Designing a minibinder against a Clostridioides difficile PRD domain-containing protein

Target sequence: MDSVKLFNYVNSSLFTIIELIDENLKSKFKLGYILHCSFMIERCFKNTTFPYNNITELISKNHELYSLIREAFKPTEAYFNILIPDEEIAYIIDMINEYLNK

Starting binder sequence: EKIRYTYDDGGVSLRIHEENGKVTAKLILENGNVFEVEVPSEEMSDPELLEKVFNKLAEKLSDEDLNEDENLLLILVKIQVELAKQ

Backbone model:
Amino acid sequence: MDSVKLFNYVNSSLFTIIELIDENLKSKFKLGYILHCSFMIERCFKNTTFPYNNITELISKNHELYSLIREAFKPTEAYFNILIPDEEIAYIIDMINEYLNK
Amino acid sequence: EKIRYTYDDGGVSLRIHEENGKVTAKLILENGNVFEVEVPSEEMSDPELLEKVFNKLAEKLSDEDLNEDENLLLILVKIQVELAKQ
């Protein structure tokens, strides 16, 4: 896996998501996001993705954010030829909600 | 002591070793700043271990550490990918 490509695609996904939410992105959130998503992409590549409980309720409550994250990661999925399961999107939703709502 | 992972590019280094059922990771930045974390090693696969180590290191890094080196995030991803190969 090319580390520069991995970083660039994950970083670009963040700009897509945050452009609509927060102009003053904290460096510590960016670090946590980039590291989490980089490990997530490896899990998708290896088919070792994490489960998530009550995923239908989470996605229903956060349908706009879910759709935005899906859009933001489409180039990443195409480049690495992977599909990010809803369960992994759910962890990203939790991370973003924690950042925005706290 | 059992060494699990090493990375060193001459500027940034990371060493992960196991002793007495615990895993210790030591990150040394180019400016000489040192970050050390401990992770229980019980029953984790190596990918799970690496992710926990990186999460704990991320908790110790400050905004100042991250702002001082704009390439630090890329370097951390490079280390993650390199260690995943070992």

All structures here are modeled, so every effect on binding is a prediction and not a measurement.

The first candidate, L76A/V81I, is predicted to be a large loss for binding. In the starting design, our baseline, both positions lie in the binder's second interface helix: Leu76 grazes the target's Leu31 and Leu35, and Val81 rests against its Ser3. The candidate cannot be placed on the target with confidence, so no new contacts explain the loss.

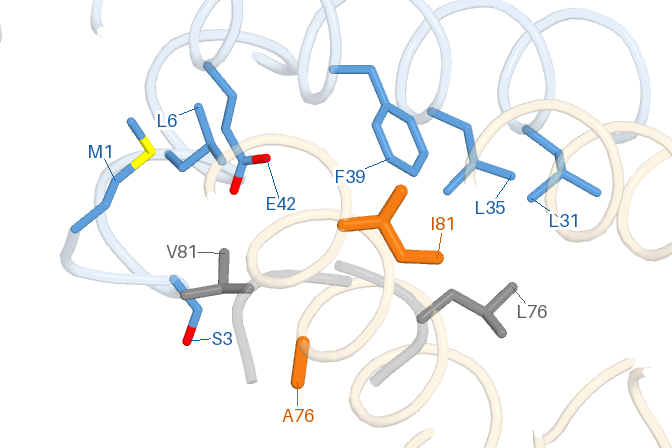
L76A/V81I is laid onto the starting pose near target Ser3, Leu31 and Leu35, with old side chains gray, new ones orange and target residues blue. In every panel, a dashed line is a polar contact in that particular model; the discussion ignores those that don't recur across predictions.

For L50M/E51A, in the first interface helix, the predicted outcome is a large loss of affinity. Leu50 and Glu51 both lie against the target's Phe39, and Glu51 forms a salt bridge with its Arg43. Met50 hardly reaches the ring, while Ala51 still touches it but has no charge to offer. The binder's Gln80 also loses its hydrogen bond to target Glu42. The missing salt bridge is a plausible cause, though not an isolated one.

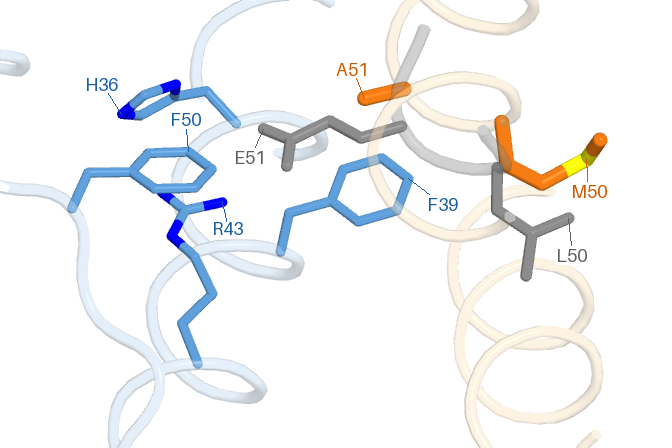
L50M/E51A is shown with target Phe39 and Arg43.

The modeled complex suggests that K78Y/A84V, in the second helix, loosens binding relative to the baseline. Tyr78 sits against target Ser3 as lysine did, and Val84 presses on target Glu42, which alanine only brushed. The binder's Asp63 gains a hydrogen bond to the backbone of target Ser27. These contacts do not account for the loss.

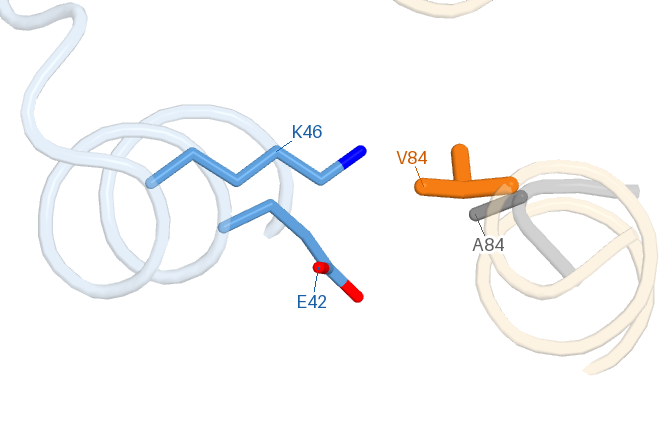
A84V is shown with target Glu42 and Lys46.

L50I/Q80R is a predicted loss for binding. Ile50 keeps the contact with target Phe39. Gln80, in the second helix, lies against the target's Ser38 and Phe39 and hydrogen-bonds to its Glu42. Arg80 keeps the packing, makes a salt bridge with Glu42 and hydrogen-bonds to both the side chain and backbone of Ser38. Polar groups must shed water to pair, which may be why these extra bonds bring no net benefit.

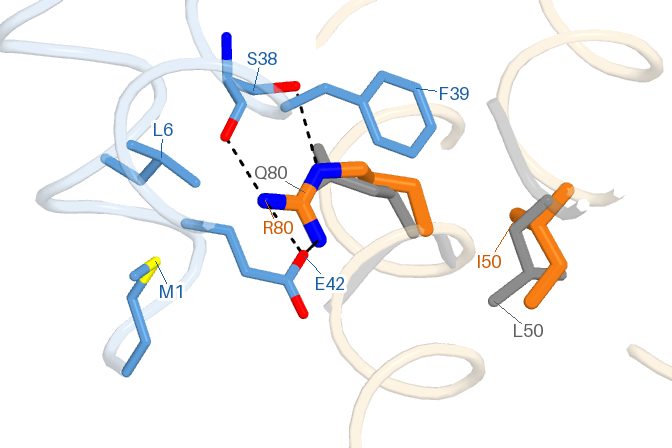
L50I/Q80R is shown with target Ser38, Phe39 and Glu42.

With V77I/Q80M, we expect a large loss of affinity. Val77, in the second helix, fits against the target's Leu6 and Phe7, and isoleucine reaches Ser3 as well. Met80 stays on target Ser38 and Phe39 without the hydrogen bond to Glu42. The binder shifts, parting its Leu61 from target Leu31 and its Leu73 from target Lys30. Perhaps this face of the helix has little room for the new shapes.

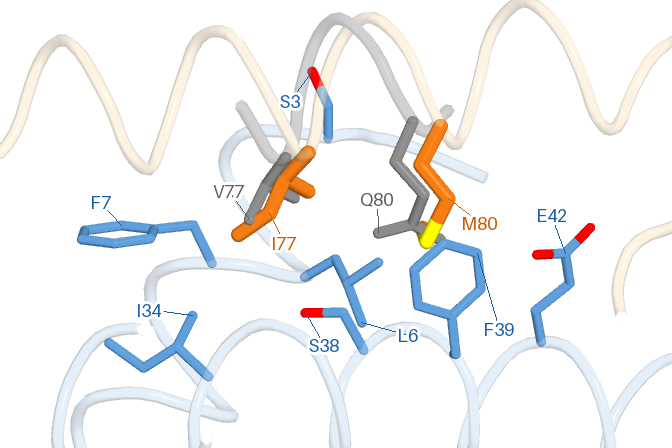
V77I/Q80M is shown with target Ser3, Leu6, Phe7, Ser38 and Phe39.

In the model, F54L/L61I, in the first helix, loosens binding. Phe54 spans the target's Leu35 and Phe39, whereas the shorter leucine reaches only Phe39. Ile61 preserves both the packing on target Leu31 and the backbone hydrogen bond to target Lys28. Gln80 of the binder again loses its bond to Glu42. Poorer coverage of the hydrophobic Leu35 may contribute.

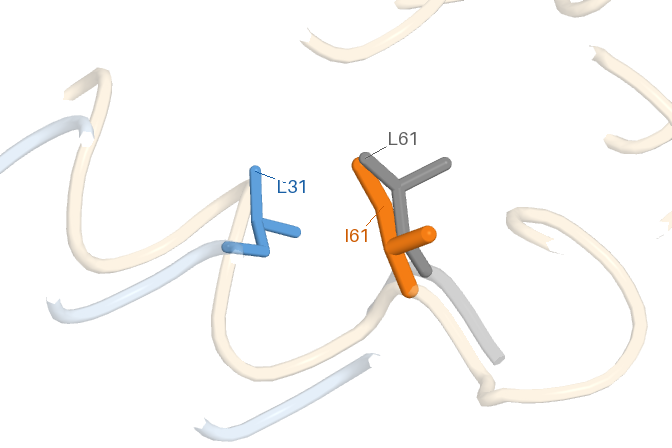
L61I is shown with target Leu31.

L76V/Q80L is computed to be a large loss for binding. Val76 makes firmer contact with target Leu31 than leucine did. Leu80 gives up the target's Ser38 and Glu42 and lies against Leu35 and Phe39. Meanwhile the binder's Phe54 leaves Phe39 and its Leu61 leaves Leu31, suggesting that the new side chains unsettle the neighboring helix.

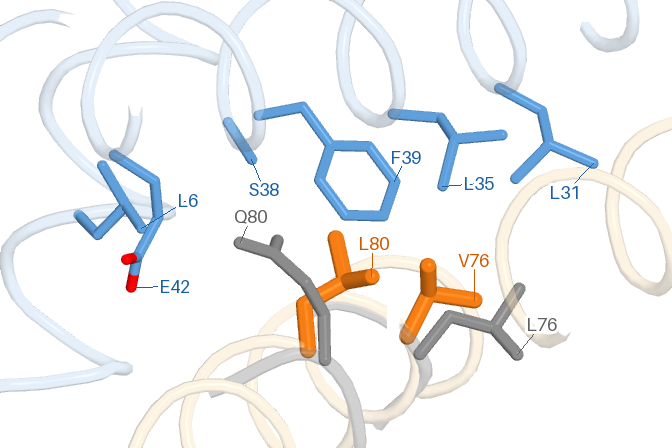
L76V/Q80L is shown with target Leu31, Leu35, Ser38 and Phe39.

For E48Q/Q80V, the predicted outcome is a gain of affinity. Glu48, in a binder loop, has no lasting contact, but the neutral glutamine settles against target Phe50. Val80 keeps the packing on target Ser38 and Phe39 and cannot hydrogen-bond to Glu42, so that bond is evidently dispensable. The binder's Glu51 gains a hydrogen bond to target His36, and its Ala84 closes on Glu42. A compact residue at 80 may let the helix seat better, although either substitution could be responsible. This candidate becomes the baseline.

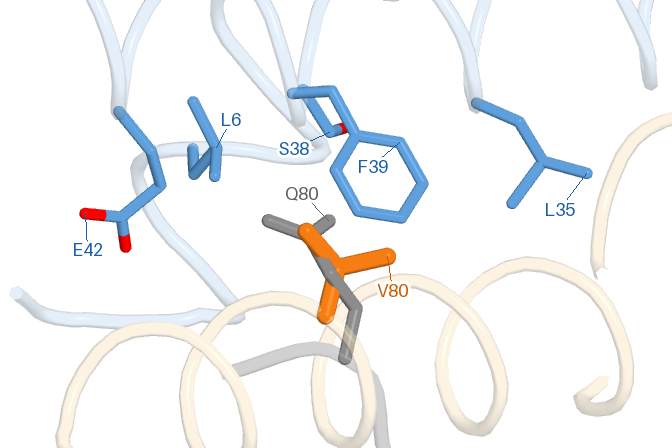
Q80V is shown with target Ser38, Phe39 and Glu42.

The modeled complex suggests that F54M/E68I tightens binding over the new baseline. Flexible Met54 covers both target Leu35 and Phe39, as phenylalanine did and leucine did not. Loop residue 68 goes from no stable contact to a light touch on target Leu31. The binder's Ser62 now meets target Lys28, and its Glu70 meets Phe7. Against this, binder Glu51 loses its bond to His36, Glu59 its backbone bond to Lys28, and Leu66 its contact with Leu31. The gain may reflect this overall resettling, and both substitutions join the baseline.

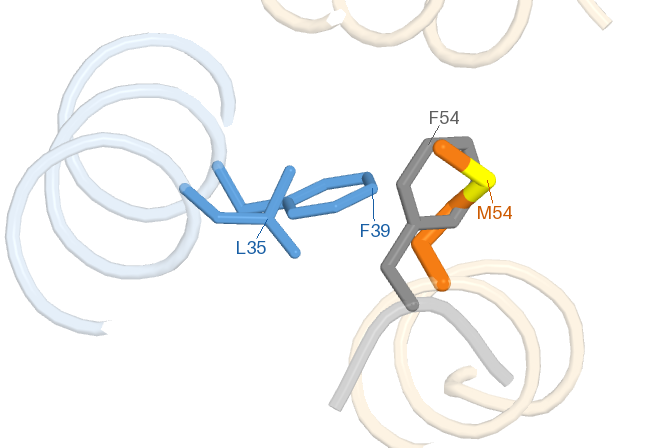
F54M is shown with target Leu35 and Phe39.

M44L/S62I is predicted to be roughly binding-neutral. Loop position 44 stays clear of the target with either residue. Ile62, in the first helix, adds target Leu31 to serine's contact with Lys28, but the binder's Leu61 loses Leu31. Small gains and losses elsewhere also appear to cancel, and the baseline stands.

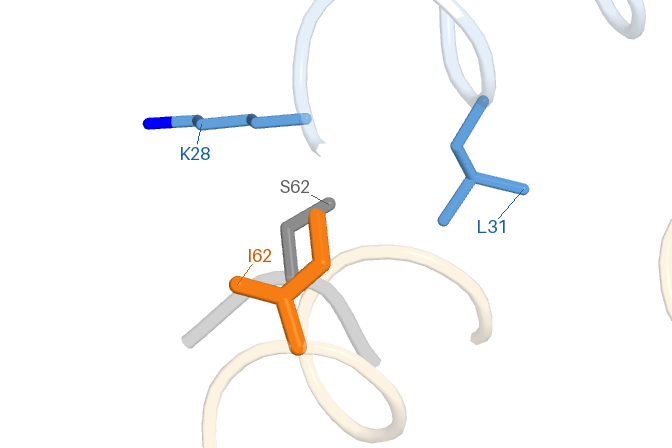
S62I is shown with target Lys28 and Leu31.

For A58R/E70V, the prediction is a large loss of affinity. Ala58, in the first helix, sits on target Leu31, and arginine extends over Gly32 and Leu35 too, bringing a charge to a nonpolar patch. Glu70, in the second helix, lies against target Phe7 and forms a salt bridge with Lys30, and valine does neither. Either change could be costly.

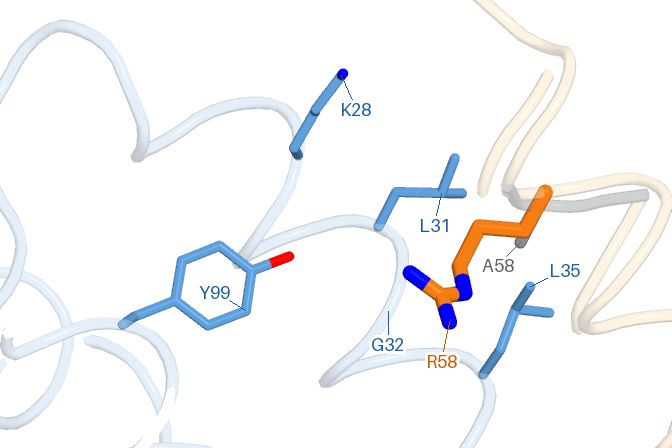
A58R is shown with target Leu31, Gly32 and Leu35.

The model suggests that Q48K/L66E leaves binding about where the baseline has it. Lys48 leans on target Phe50 as glutamine does, and loop position 66 makes no lasting contact before or after. The binder's Leu73 gains target Ile34 while its Met54 loses Leu35. Both loop sites seem to tolerate these charges, but neither substitution is kept.

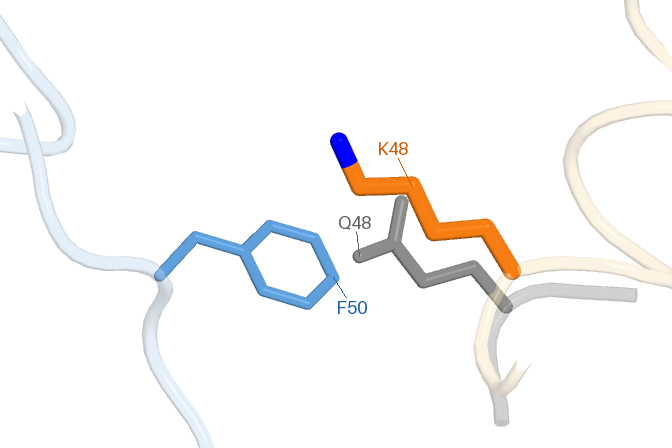
Q48K is shown with target Phe50.

Q48W/K78H is expected to be about binding-neutral. Trp48 spreads beyond target Phe50 onto His36 and Tyr91, and His78 adds a hydrogen bond to the existing contact with target Ser3. The binder's Pro47, Leu50 and Glu51 gain contacts too. Why all this brings no clear benefit is not evident, and the baseline is unchanged.

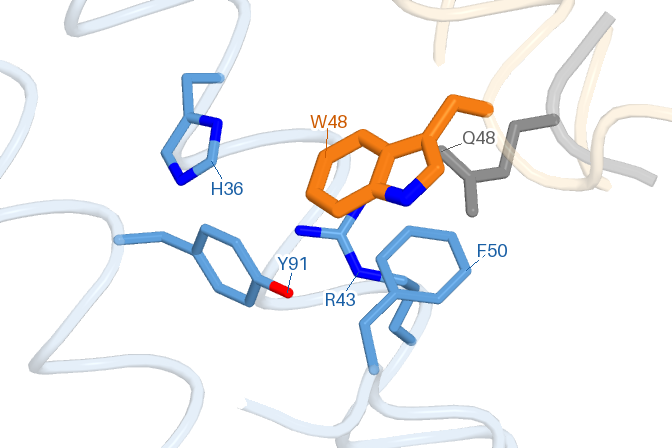
Q48W is shown with target His36, Phe50 and Tyr91.

With E51M/V81I, the predicted outcome is a loss of affinity. Met51 touches the target's Leu35, His36 and Phe39 but forfeits the salt bridge to Arg43. Ile81 adds target Leu6 and Glu42 to valine's contacts with Met1 and Ser3. Despite gains at binder Pro47 and Asp63, Met54 loses both Leu35 and Phe39, and Leu73 loses Leu31. The new bulk may displace better packing, compounding the lost charge pair.

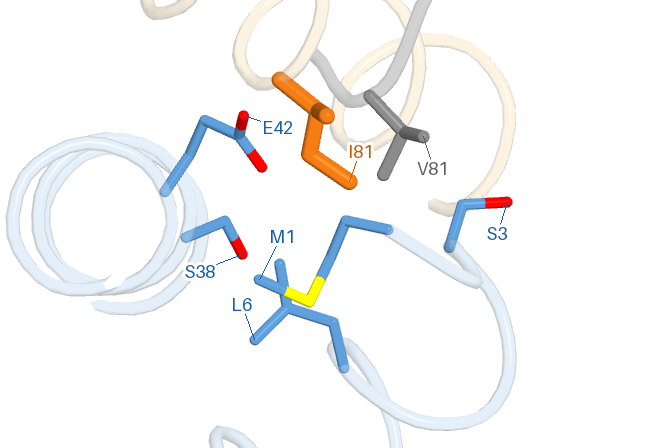
V81I is shown with target Met1, Ser3, Leu6 and Glu42.

The modeled complex indicates that N55F/E70A loosens binding. Asn55, in the first helix, only skims target Leu35, while phenylalanine covers Gly32, Leu35 and His36. Ala70 loses the salt bridge to target Lys30 and most of the contact with Phe7. Other contacts shift in both directions. Two candidates lacking Glu70 have now fallen short, which points to that glutamate without proving its role.

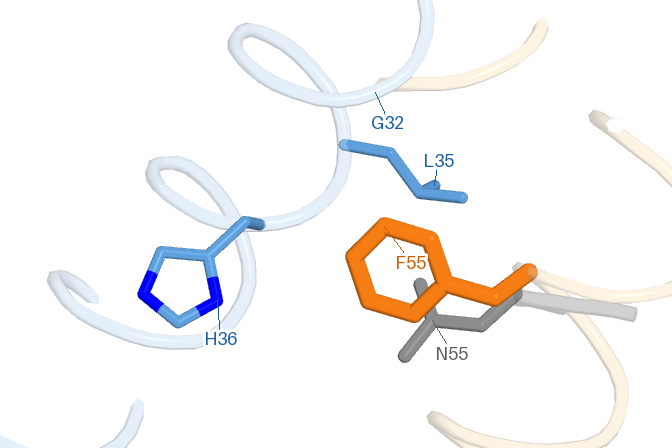
N55F is shown with target Gly32, Leu35 and His36.

N55F/V80Y is a large predicted loss for binding. Here Phe55 lies against the target's Leu35, His36 and Phe39, and Tyr80 trades Ser38 for Glu42 while keeping Phe39. Binder Glu70 gains a hydrogen bond to target Asn11, but Gln48, Met54 and Leu61 lose their holds on target Phe50, Leu35 and Leu31, respectively. Two new rings around Phe39 probably crowd the interface.

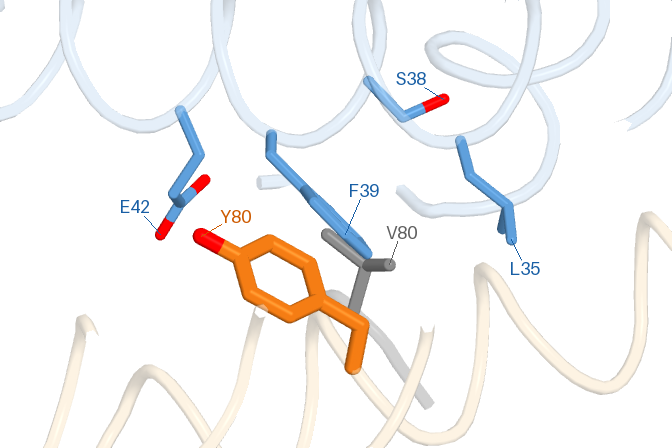
V80Y is shown with target Ser38, Phe39 and Glu42.

For E51R/V80N, the computed outcome is a large loss of affinity. Arg51 still touches target Phe39 but puts a positive charge beside Arg43, replacing attraction with likely repulsion. Asn80 stays on Phe39 and hydrogen-bonds to target Ser38 and the backbone of Leu35, which may not repay the cost of burying an amide. The binder's Met54 also loses Leu35, and its Val77 loses target Ser3.

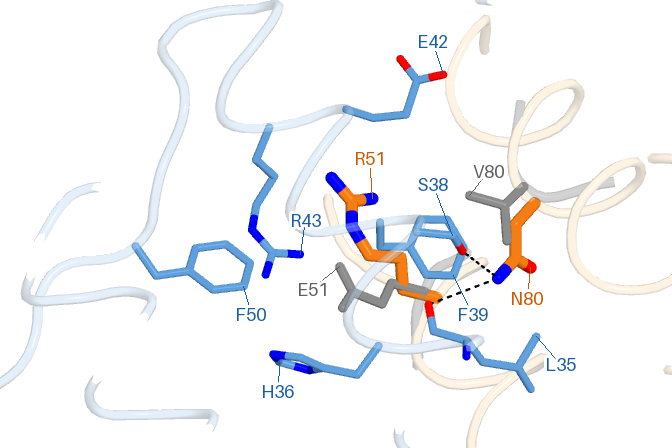
E51R/V80N is shown with target Leu35, Ser38, Phe39 and Arg43.

The best design overall carries E48Q/F54M/E68I/Q80V. It has a confidently modeled interface and is predicted to bind better than the starting design.

Final binder sequence: EKIRYTYDDGGVSLRIHEENGKVTAKLILENGNVFEVEVPSEEMSDPQLLEKVMNKLAEKLSDEDLNIDENLLLILVKIVVELAKQ

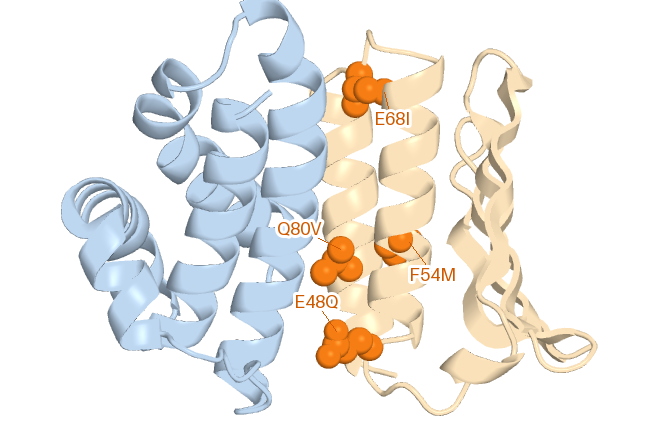
The final complex is shown with the target pale blue, the binder pale orange and the substituted side chains as orange spheres.

What does this target want? The predictions favor two binder helices with closely fitted nonpolar side chains. On the first, Met54 spans target Leu35 and Phe39, while small Ala58 and Leu61 cover Leu31. On the second, Leu73, Leu74 and Val77 surround target Phe7, compact Val80 meets Ser38 and Phe39, Val81 meets Met1 and Ser3, and Ala84 rests on Glu42. The predictions also favor two glutamates on the binder, Glu51 facing target Arg43 and Glu70 facing Lys30, since every candidate replacing either falls behind. Loop position 48 appears permissive, accepting glutamine, lysine or tryptophan against target Phe50.

Substitutions were always tested in pairs, so these preferences are inferences. With that caution, the predictions argue against a positive charge at binder position 51, a larger or polar replacement for Val80, added bulk at 55, 58, 77, 81 or 84, and shortening Leu76. Above all, they favor preserving the existing fit over adding contacts that disturb it.